User: What surface does this nanobody cover on its target, a ferredoxin from Actinomycetes?

Target: MARWSLEVDRDTCVGSGMCVSIAPDHFRLDAGTAEPVDGSVDPDDAVLEAAESCPMEAILVRDAAGERLAPEL

Starting nanobody: QVQLVESGGGSVQAGGSLRLSCAASGNVSSIAAFGWFRQAPGKEREGVAALKVRSGSTYYADSVKGRFTVSLDNAKNTVYLQMNSLKPEDTALYYCAARERLPEDRRDTRLGPLYWGQGTQVTVSA

Folding the sequences together gives this model.
Amino acid sequence: MARWSLEVDRDTCVGSGMCVSIAPDHFRLDAGTAEPVDGSVDPDDAVLEAAESCPMEAILVRDAAGERLAPEL
Amino acid sequence: QVQLVESGGGSVQAGGSLRLSCAASGNVSSIAAFGWFRQAPGKEREGVAALKVRSGSTYYADSVKGRFTVSLDNAKNTVYLQMNSLKPEDTALYYCAARERLPEDRRDTRLGPLYWGQGTQVTVSA
Repeated sequence: MARWSLEVDRDTCVGSGMCVSIAPDHFRLDAGTAEPVDGSVDPDDAVLEAAESCPMEAILVRDAAGERLAPEL
Repeated sequence: QVQLVESGGGSVQAGGSLRLSCAASGNVSSIAAFGWFRQAPGKEREGVAALKVRSGSTYYADSVKGRFTVSLDNAKNTVYLQMNSLKPEDTALYYCAARERLPEDRRDTRLGPLYWGQGTQVTVSA
């Protein structure tokens, strides 16, 4: 069961809480900025959806081998 | 390396319009998205609008939806923010931002760099 990694530029998700709305188990708002709850996660399509929905591409998701899963388009 | 230069800010009465410009120069072919942000004194910076370069998809904050329009002129590498029906609460320093997306086959698979402009002031009087 390979875990994915999340990287977030905390100040650039223009959707203010969109990633939290899409993947509430994996993102939270802190002082008005989104951040990952945990940078290492079990595979979850909601995480990919959050990353693809980020207009400024502020969320990066990698597989266990380090390859980018999202954003992809 | 990308440079962003905003222009078009100024003072306007409520109900008026302004058009902001953000000219991008340097290695612009790798830019995946442009965004407009704003920050009023004592408030946190907030996203206003964004545009994904490849798809043309746009995003707007609820507070500006229907009043603001983001667009891109690829030939000039310039993104615009048309601001109509301006309100005093739109008063802020407006920043242009650009997100680079690195090629996946590079060894560096980190989140792409984000570039910021210097900001342009918009003041809307009652």

Reply: It covers a loop-rich face where the target's Val14, Pro55 and Met56 offer nonpolar surface near acidic Asp9 and Glu57. The binder's CDR3 also reaches target Arg62, Glu67 and Arg68. Numbering is sequential along each chain, without an antibody scheme. All structures and binding effects here are computed predictions, not experimental findings.

User: The first step is A32V. Is that variant a weaker or stronger partner?

Reply: Apparently neither, in the predictions. Binder position 32, in CDR1, only grazes target Glu57 as either alanine or valine, and a larger nonpolar group offers a carboxylate little. The starting sequence remains the working design.

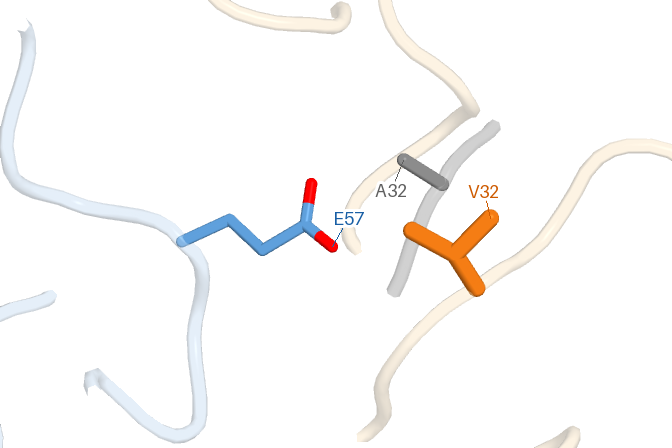
A32V beside target Glu57, with the old side chain gray, the new one orange and target residues blue. Here and below, any dashes link polar atoms that lie close in one sampled model; only those that persist from model to model count as bonds in the text.

User: True or false: E104W would cost the binder some binding.

Reply: False; predicted binding is retained. In CDR3, Glu104 forms a salt bridge with target Arg68 but lies near the like-charged Glu67. Tryptophan gives up both attraction and repulsion, which may cancel, and only brushes target Arg68 and Glu72. The change is not kept.

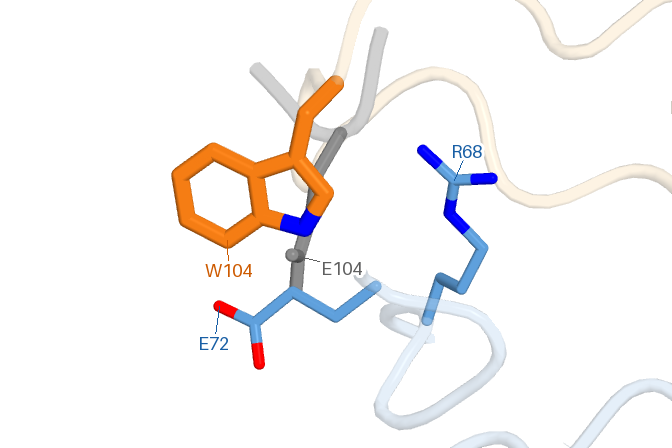
E104W with target Arg68 and Glu72, the old binder laid onto the new pose.

User: Does L114F improve complementarity at the interface?

Reply: Yes, predicted binding improves greatly. Leu114 in CDR3 rests against target Thr12, while phenylalanine reaches Met56 as well. Aromatic rings pack well against methionine, so the ring probably fills out this nonpolar patch. Binder Phe37 also gains contact with target Cys13. L114F enters the working design.

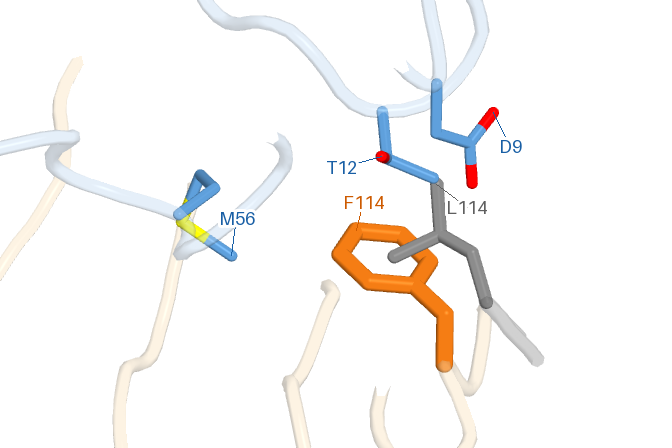
L114F with target Asp9, Thr12 and Met56.

User: Does L102P make a weaker or stronger partner?

Reply: Neither, by the predictions. Leu102 in CDR3 hardly meets target Arg68, whereas proline lies against Arg68 and Pro71, and the loop gains backbone hydrogen bonds to Arg68. However, binder Arg99 and Arg101 lose polar contacts with target Glu57, perhaps offsetting that. The working design stays as it is.

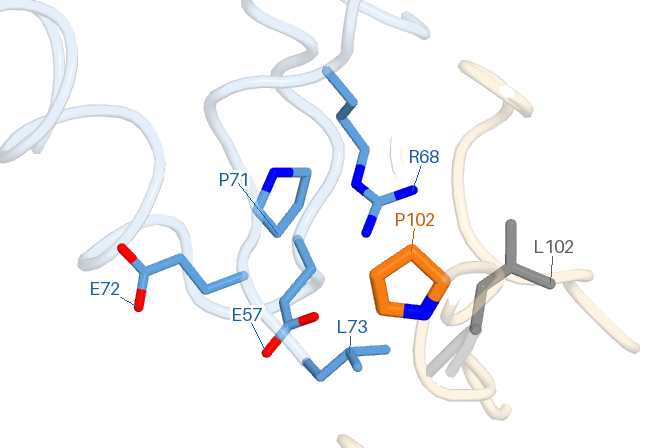
L102P with target Glu57, Arg68, Pro71, Glu72 and Leu73.

User: True or false: R106Y would give up some binding.

Reply: True, binding is predicted to fall. Arg106 in CDR3 lies against target Glu67, while tyrosine finds no lasting contact. A flexible, positive side chain probably suits that acidic neighbor better than a neutral ring does. Arginine stays.

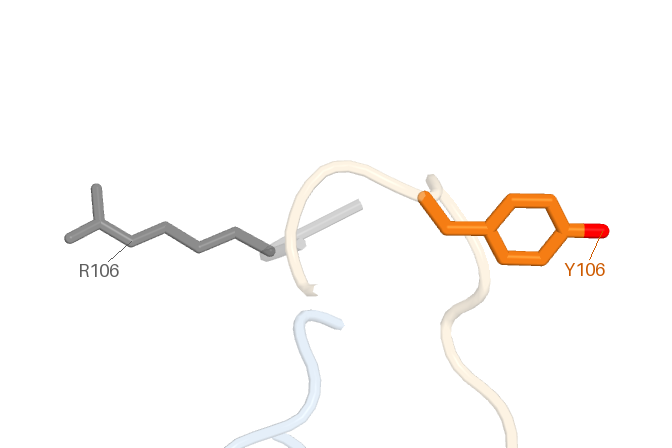
R106Y, the old binder laid onto the new pose, with no target residue close enough to draw.

User: Does E104R improve the match to the target?

Reply: Yes, modelled binding improves. In the working design, binder Glu104 now sits near target Glu72, pairing like charges. Arginine packs against Glu72 and forms a salt bridge with it, so replacing repulsion with attraction is the likely benefit. E104R is carried forward.

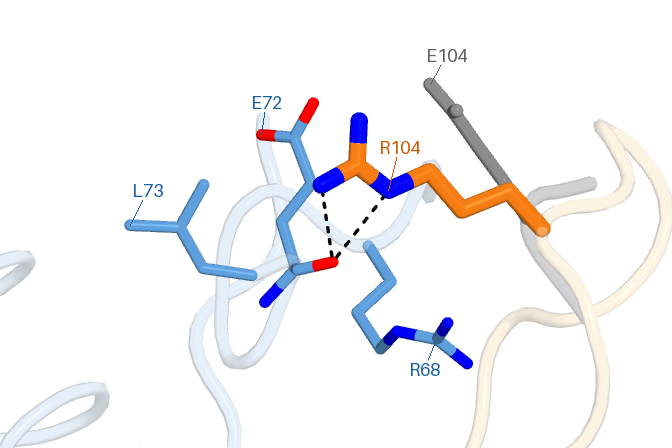
E104R with target Arg68, Glu72 and Leu73.

User: Is the A32K+L102P variant a weaker or stronger partner?

Reply: Stronger, the predictions suggest. Where Ala32 only skims target Glu57, lysine forms a salt bridge with it, touches Leu73 and hydrogen-bonds to the Glu72 backbone. Binder position 102 goes from no stable contact to packing against target Arg68, Glu72 and Leu73. Binder Lys52 also pairs with Glu57, though Arg101 and Arg104 lose their salt bridges.

Proline alone made little difference earlier, which hints at the lysine, but that was before E104R, and A32K is never tried alone. Both changes join the working design.

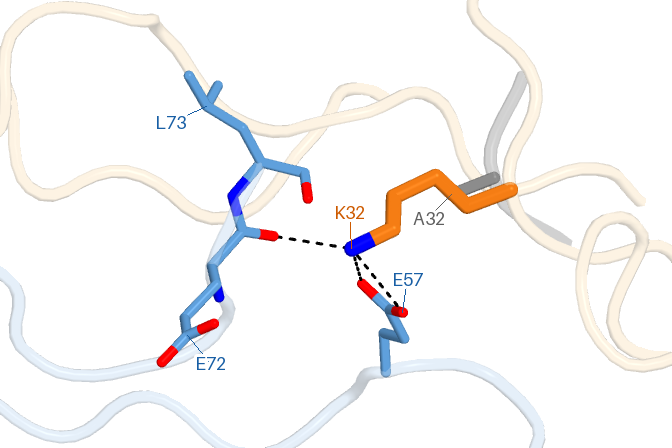
A32K with target Glu57, Glu72 and Leu73.

User: True or false: R101S+F114Y would cost some binding.

Reply: True, predicted binding drops. Binder position 101 has only a glancing contact with target Leu73 either way. Tyr114 keeps target Thr12 but loses Met56, and binder Arg99 loses its hold on Glu57. The added hydroxyl may fit the nonpolar patch poorly, although the serine could also contribute. Neither is kept.

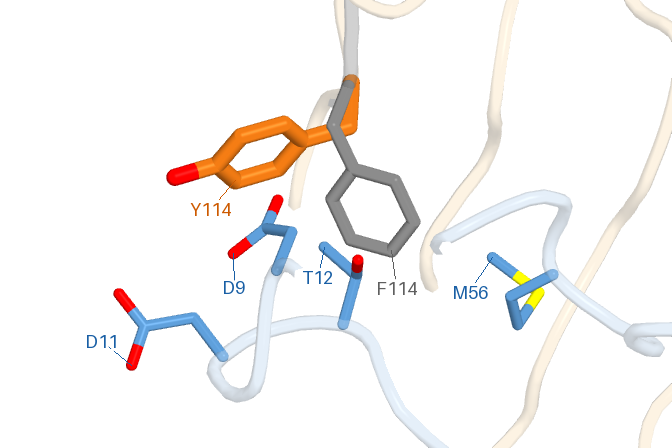
F114Y with target Asp9, Asp11, Thr12 and Met56.

User: Does R99Q give a more complementary interface?

Reply: No, computed binding worsens sharply. Arg99 in CDR3 hydrogen-bonds to target Thr12 and to the backbone of Met56 and Glu57, packing against the latter residues too. Glutamine retains only the packing on Met56. Shorter and uncharged, it probably cannot span these acceptors as arginine does. Arg99 remains.

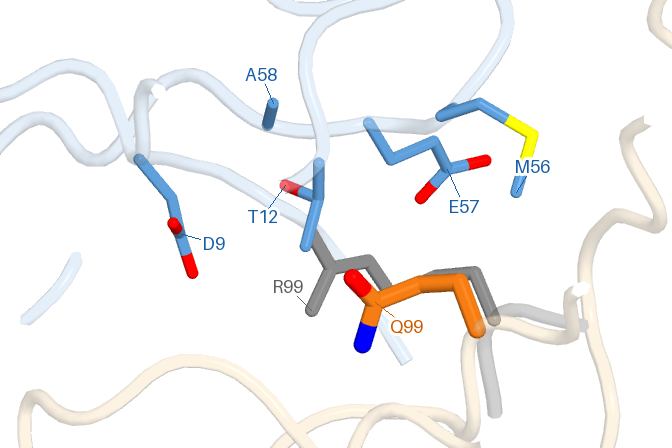
R99Q with target Asp9, Thr12, Met56, Glu57 and Ala58.

User: Is the R106K variant weaker or stronger?

Reply: Apparently neither, as modelled. Lysine keeps the backbone-to-backbone hydrogen bond with target Arg68 and loses arginine's additional bond to that backbone. Given the tyrosine result, a long, positive side chain may matter more than that extra bond. The working design keeps arginine.

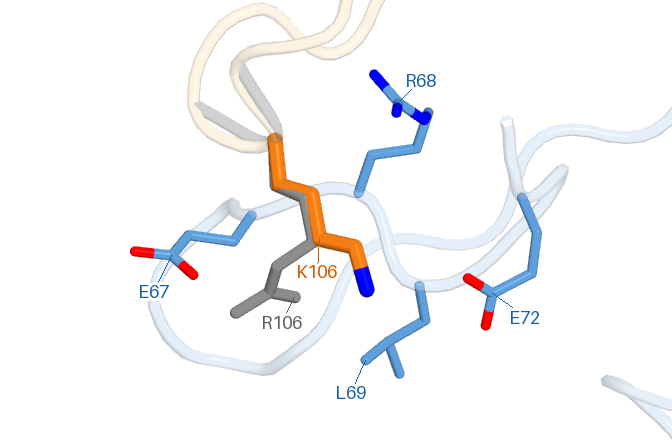
R106K with target Glu67, Arg68, Leu69 and Glu72.

User: True or false: T109L+F114Q would weaken binding.

Reply: True, and the predicted loss is large. In CDR3, Leu109 packs against target Leu60, Arg62 and Arg68 but lacks threonine's hydrogen bond to Arg62. Polar Gln114 loses the ring's contacts with target Thr12 and Met56, and binder Lys32 lets go of Glu57. Either change could do harm, and this step cannot separate them. Both are dropped.

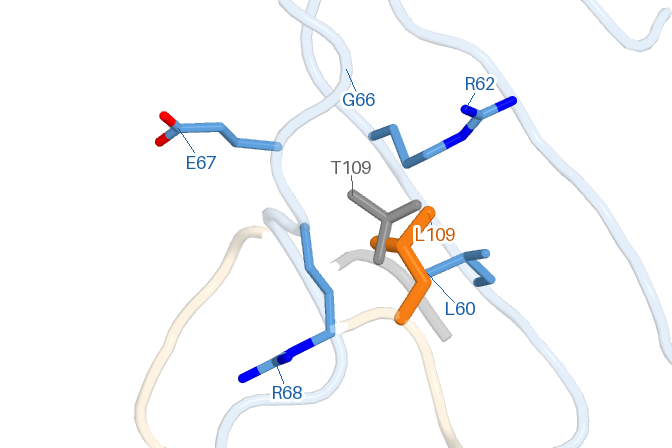
T109L with target Leu60, Arg62, Gly66, Glu67 and Arg68.

User: Does F34L+Y59D improve complementarity?

Reply: No, predicted binding is much worse. Position 34 in CDR1 scarcely touches target Met56 before or after. Tyr59 in CDR2 covers target Val14, Ser16 and Pro55; aspartate hydrogen-bonds to Ser16 and touches Met18 and Pro55, but leaves Val14, as does binder Phe37. Trading a ring for a charge on this largely nonpolar surface is a plausible cause, though F34L may share the blame. The working design takes neither.

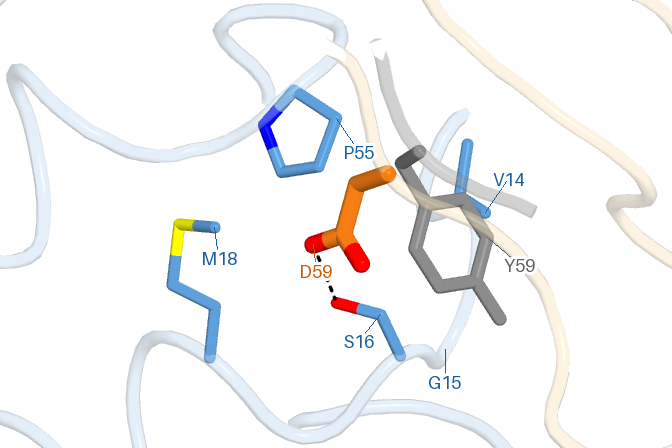
Y59D with target Val14, Gly15, Ser16, Met18 and Pro55.

User: Does A50D make a weaker or stronger partner?

Reply: Much weaker, the predictions indicate. Ala50 in CDR2 sits against target Met56. Aspartate touches Pro55 too, but probably pays heavily for burying a charge against nonpolar side chains. Binder Lys52 and Arg99 also lose polar contacts with target Glu57. Alanine stays.

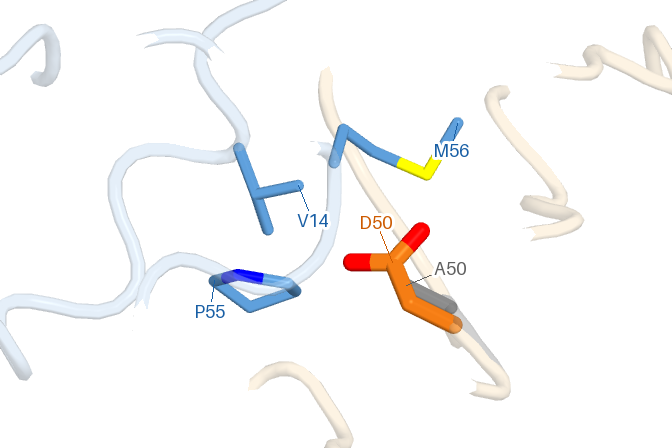
A50D with target Val14, Pro55 and Met56.

User: True or false: T109S would cost some binding.

Reply: False; it gains predicted binding. Serine keeps threonine's hydrogen bond to target Arg62 and its packing on Arg62, Glu67 and Arg68. It adds a bond from its own backbone to Arg62 and another to the backbone of target Gly66. Losing the methyl group may let the loop settle more comfortably. T109S goes into the working design.

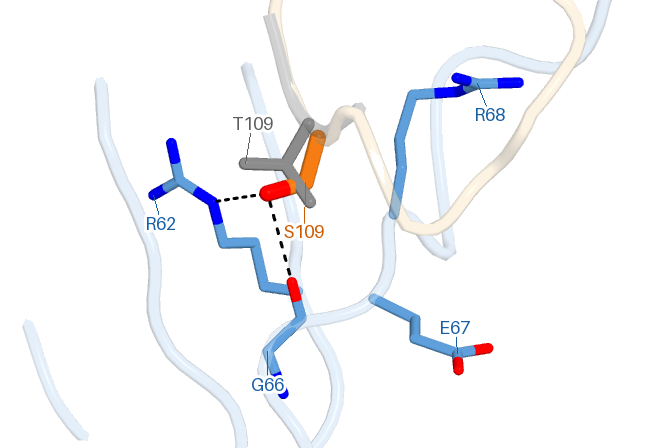
T109S with target Arg62, Gly66, Glu67 and Arg68.

User: Does F34P improve the fit?

Reply: No, modelled binding worsens. Either residue makes only marginal contact with target Met56, so direct contacts do not explain it. Proline may disturb the binder's own structure, and binder Arg106 now lies near the like-charged target Arg68. Phe34 is retained.

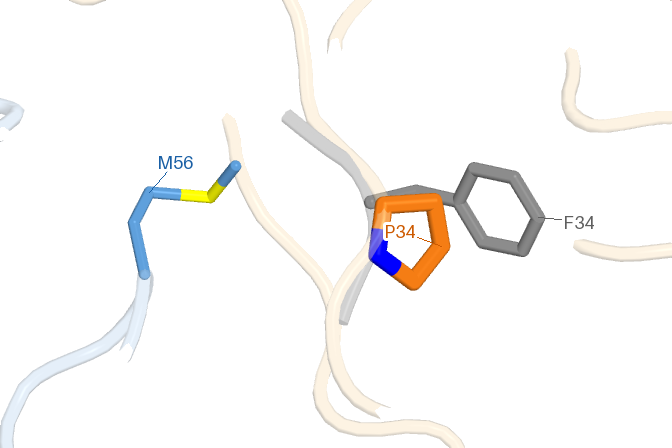
F34P beside target Met56.

User: Is the S109G variant a weaker or stronger partner?

Reply: Apparently neither; predicted binding holds. Glycine keeps just the backbone hydrogen bond to target Arg62, losing serine's other bonds and packing. That suggests serine's advantage over threonine comes from small size and the backbone bond more than from its hydroxyl. Serine stays.

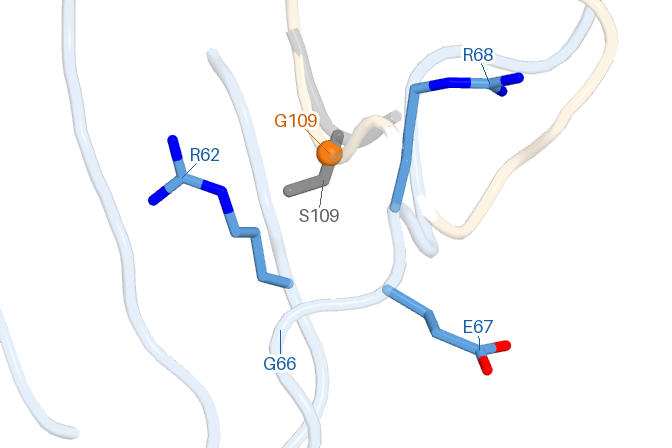
S109G with target Arg62, Gly66, Glu67 and Arg68.

User: Which design comes out best, and what does this target want from a binder?

Reply: The best carries A32K+L102P+E104R+T109S+L114F. It is predicted to bind far better than the start, with a confidently modelled interface.

Its sequence: QVQLVESGGGSVQAGGSLRLSCAASGNVSSIKAFGWFRQAPGKEREGVAALKVRSGSTYYADSVKGRFTVSLDNAKNTVYLQMNSLKPEDTALYYCAARERPPRDRRDSRLGPFYWGQGTQVTVSA

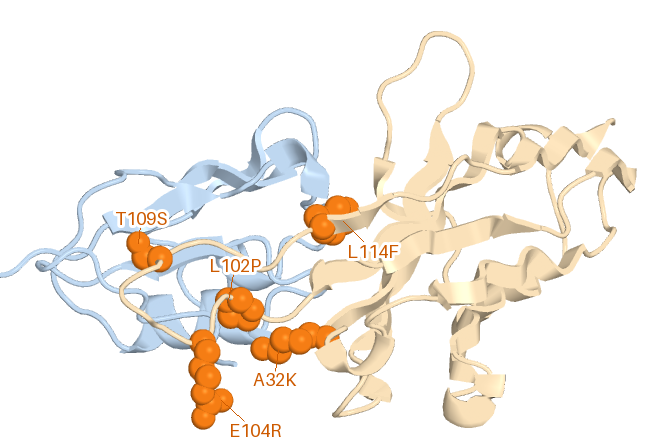
The whole final complex, target pale blue and binder pale orange, with side chains that differ from the start as orange spheres.

The predictions favor nonpolar cover over the target's Thr12, Val14, Pro55 and Met56. On the binder, that means phenylalanine at 114 and small, uncharged alanine at 50, alongside Phe37 and probably Tyr59. Arg99 appears central, tying target Thr12 to the backbone of Met56 and Glu57.

Around that patch, they favor positive binder side chains near the target's glutamates: arginine at 104, arginine or lysine at 106, and lysine at 32, whose support comes only in combination with Pro102. Beside target Arg62, binder position 109 does best small, as serine or glycine.

They argue against aspartate at binder position 50, glutamine at 99, tyrosine at 106 and proline at 34. Less certainly, since those changes come in pairs, they also disfavor a polar group at 114 or a negative charge at 59.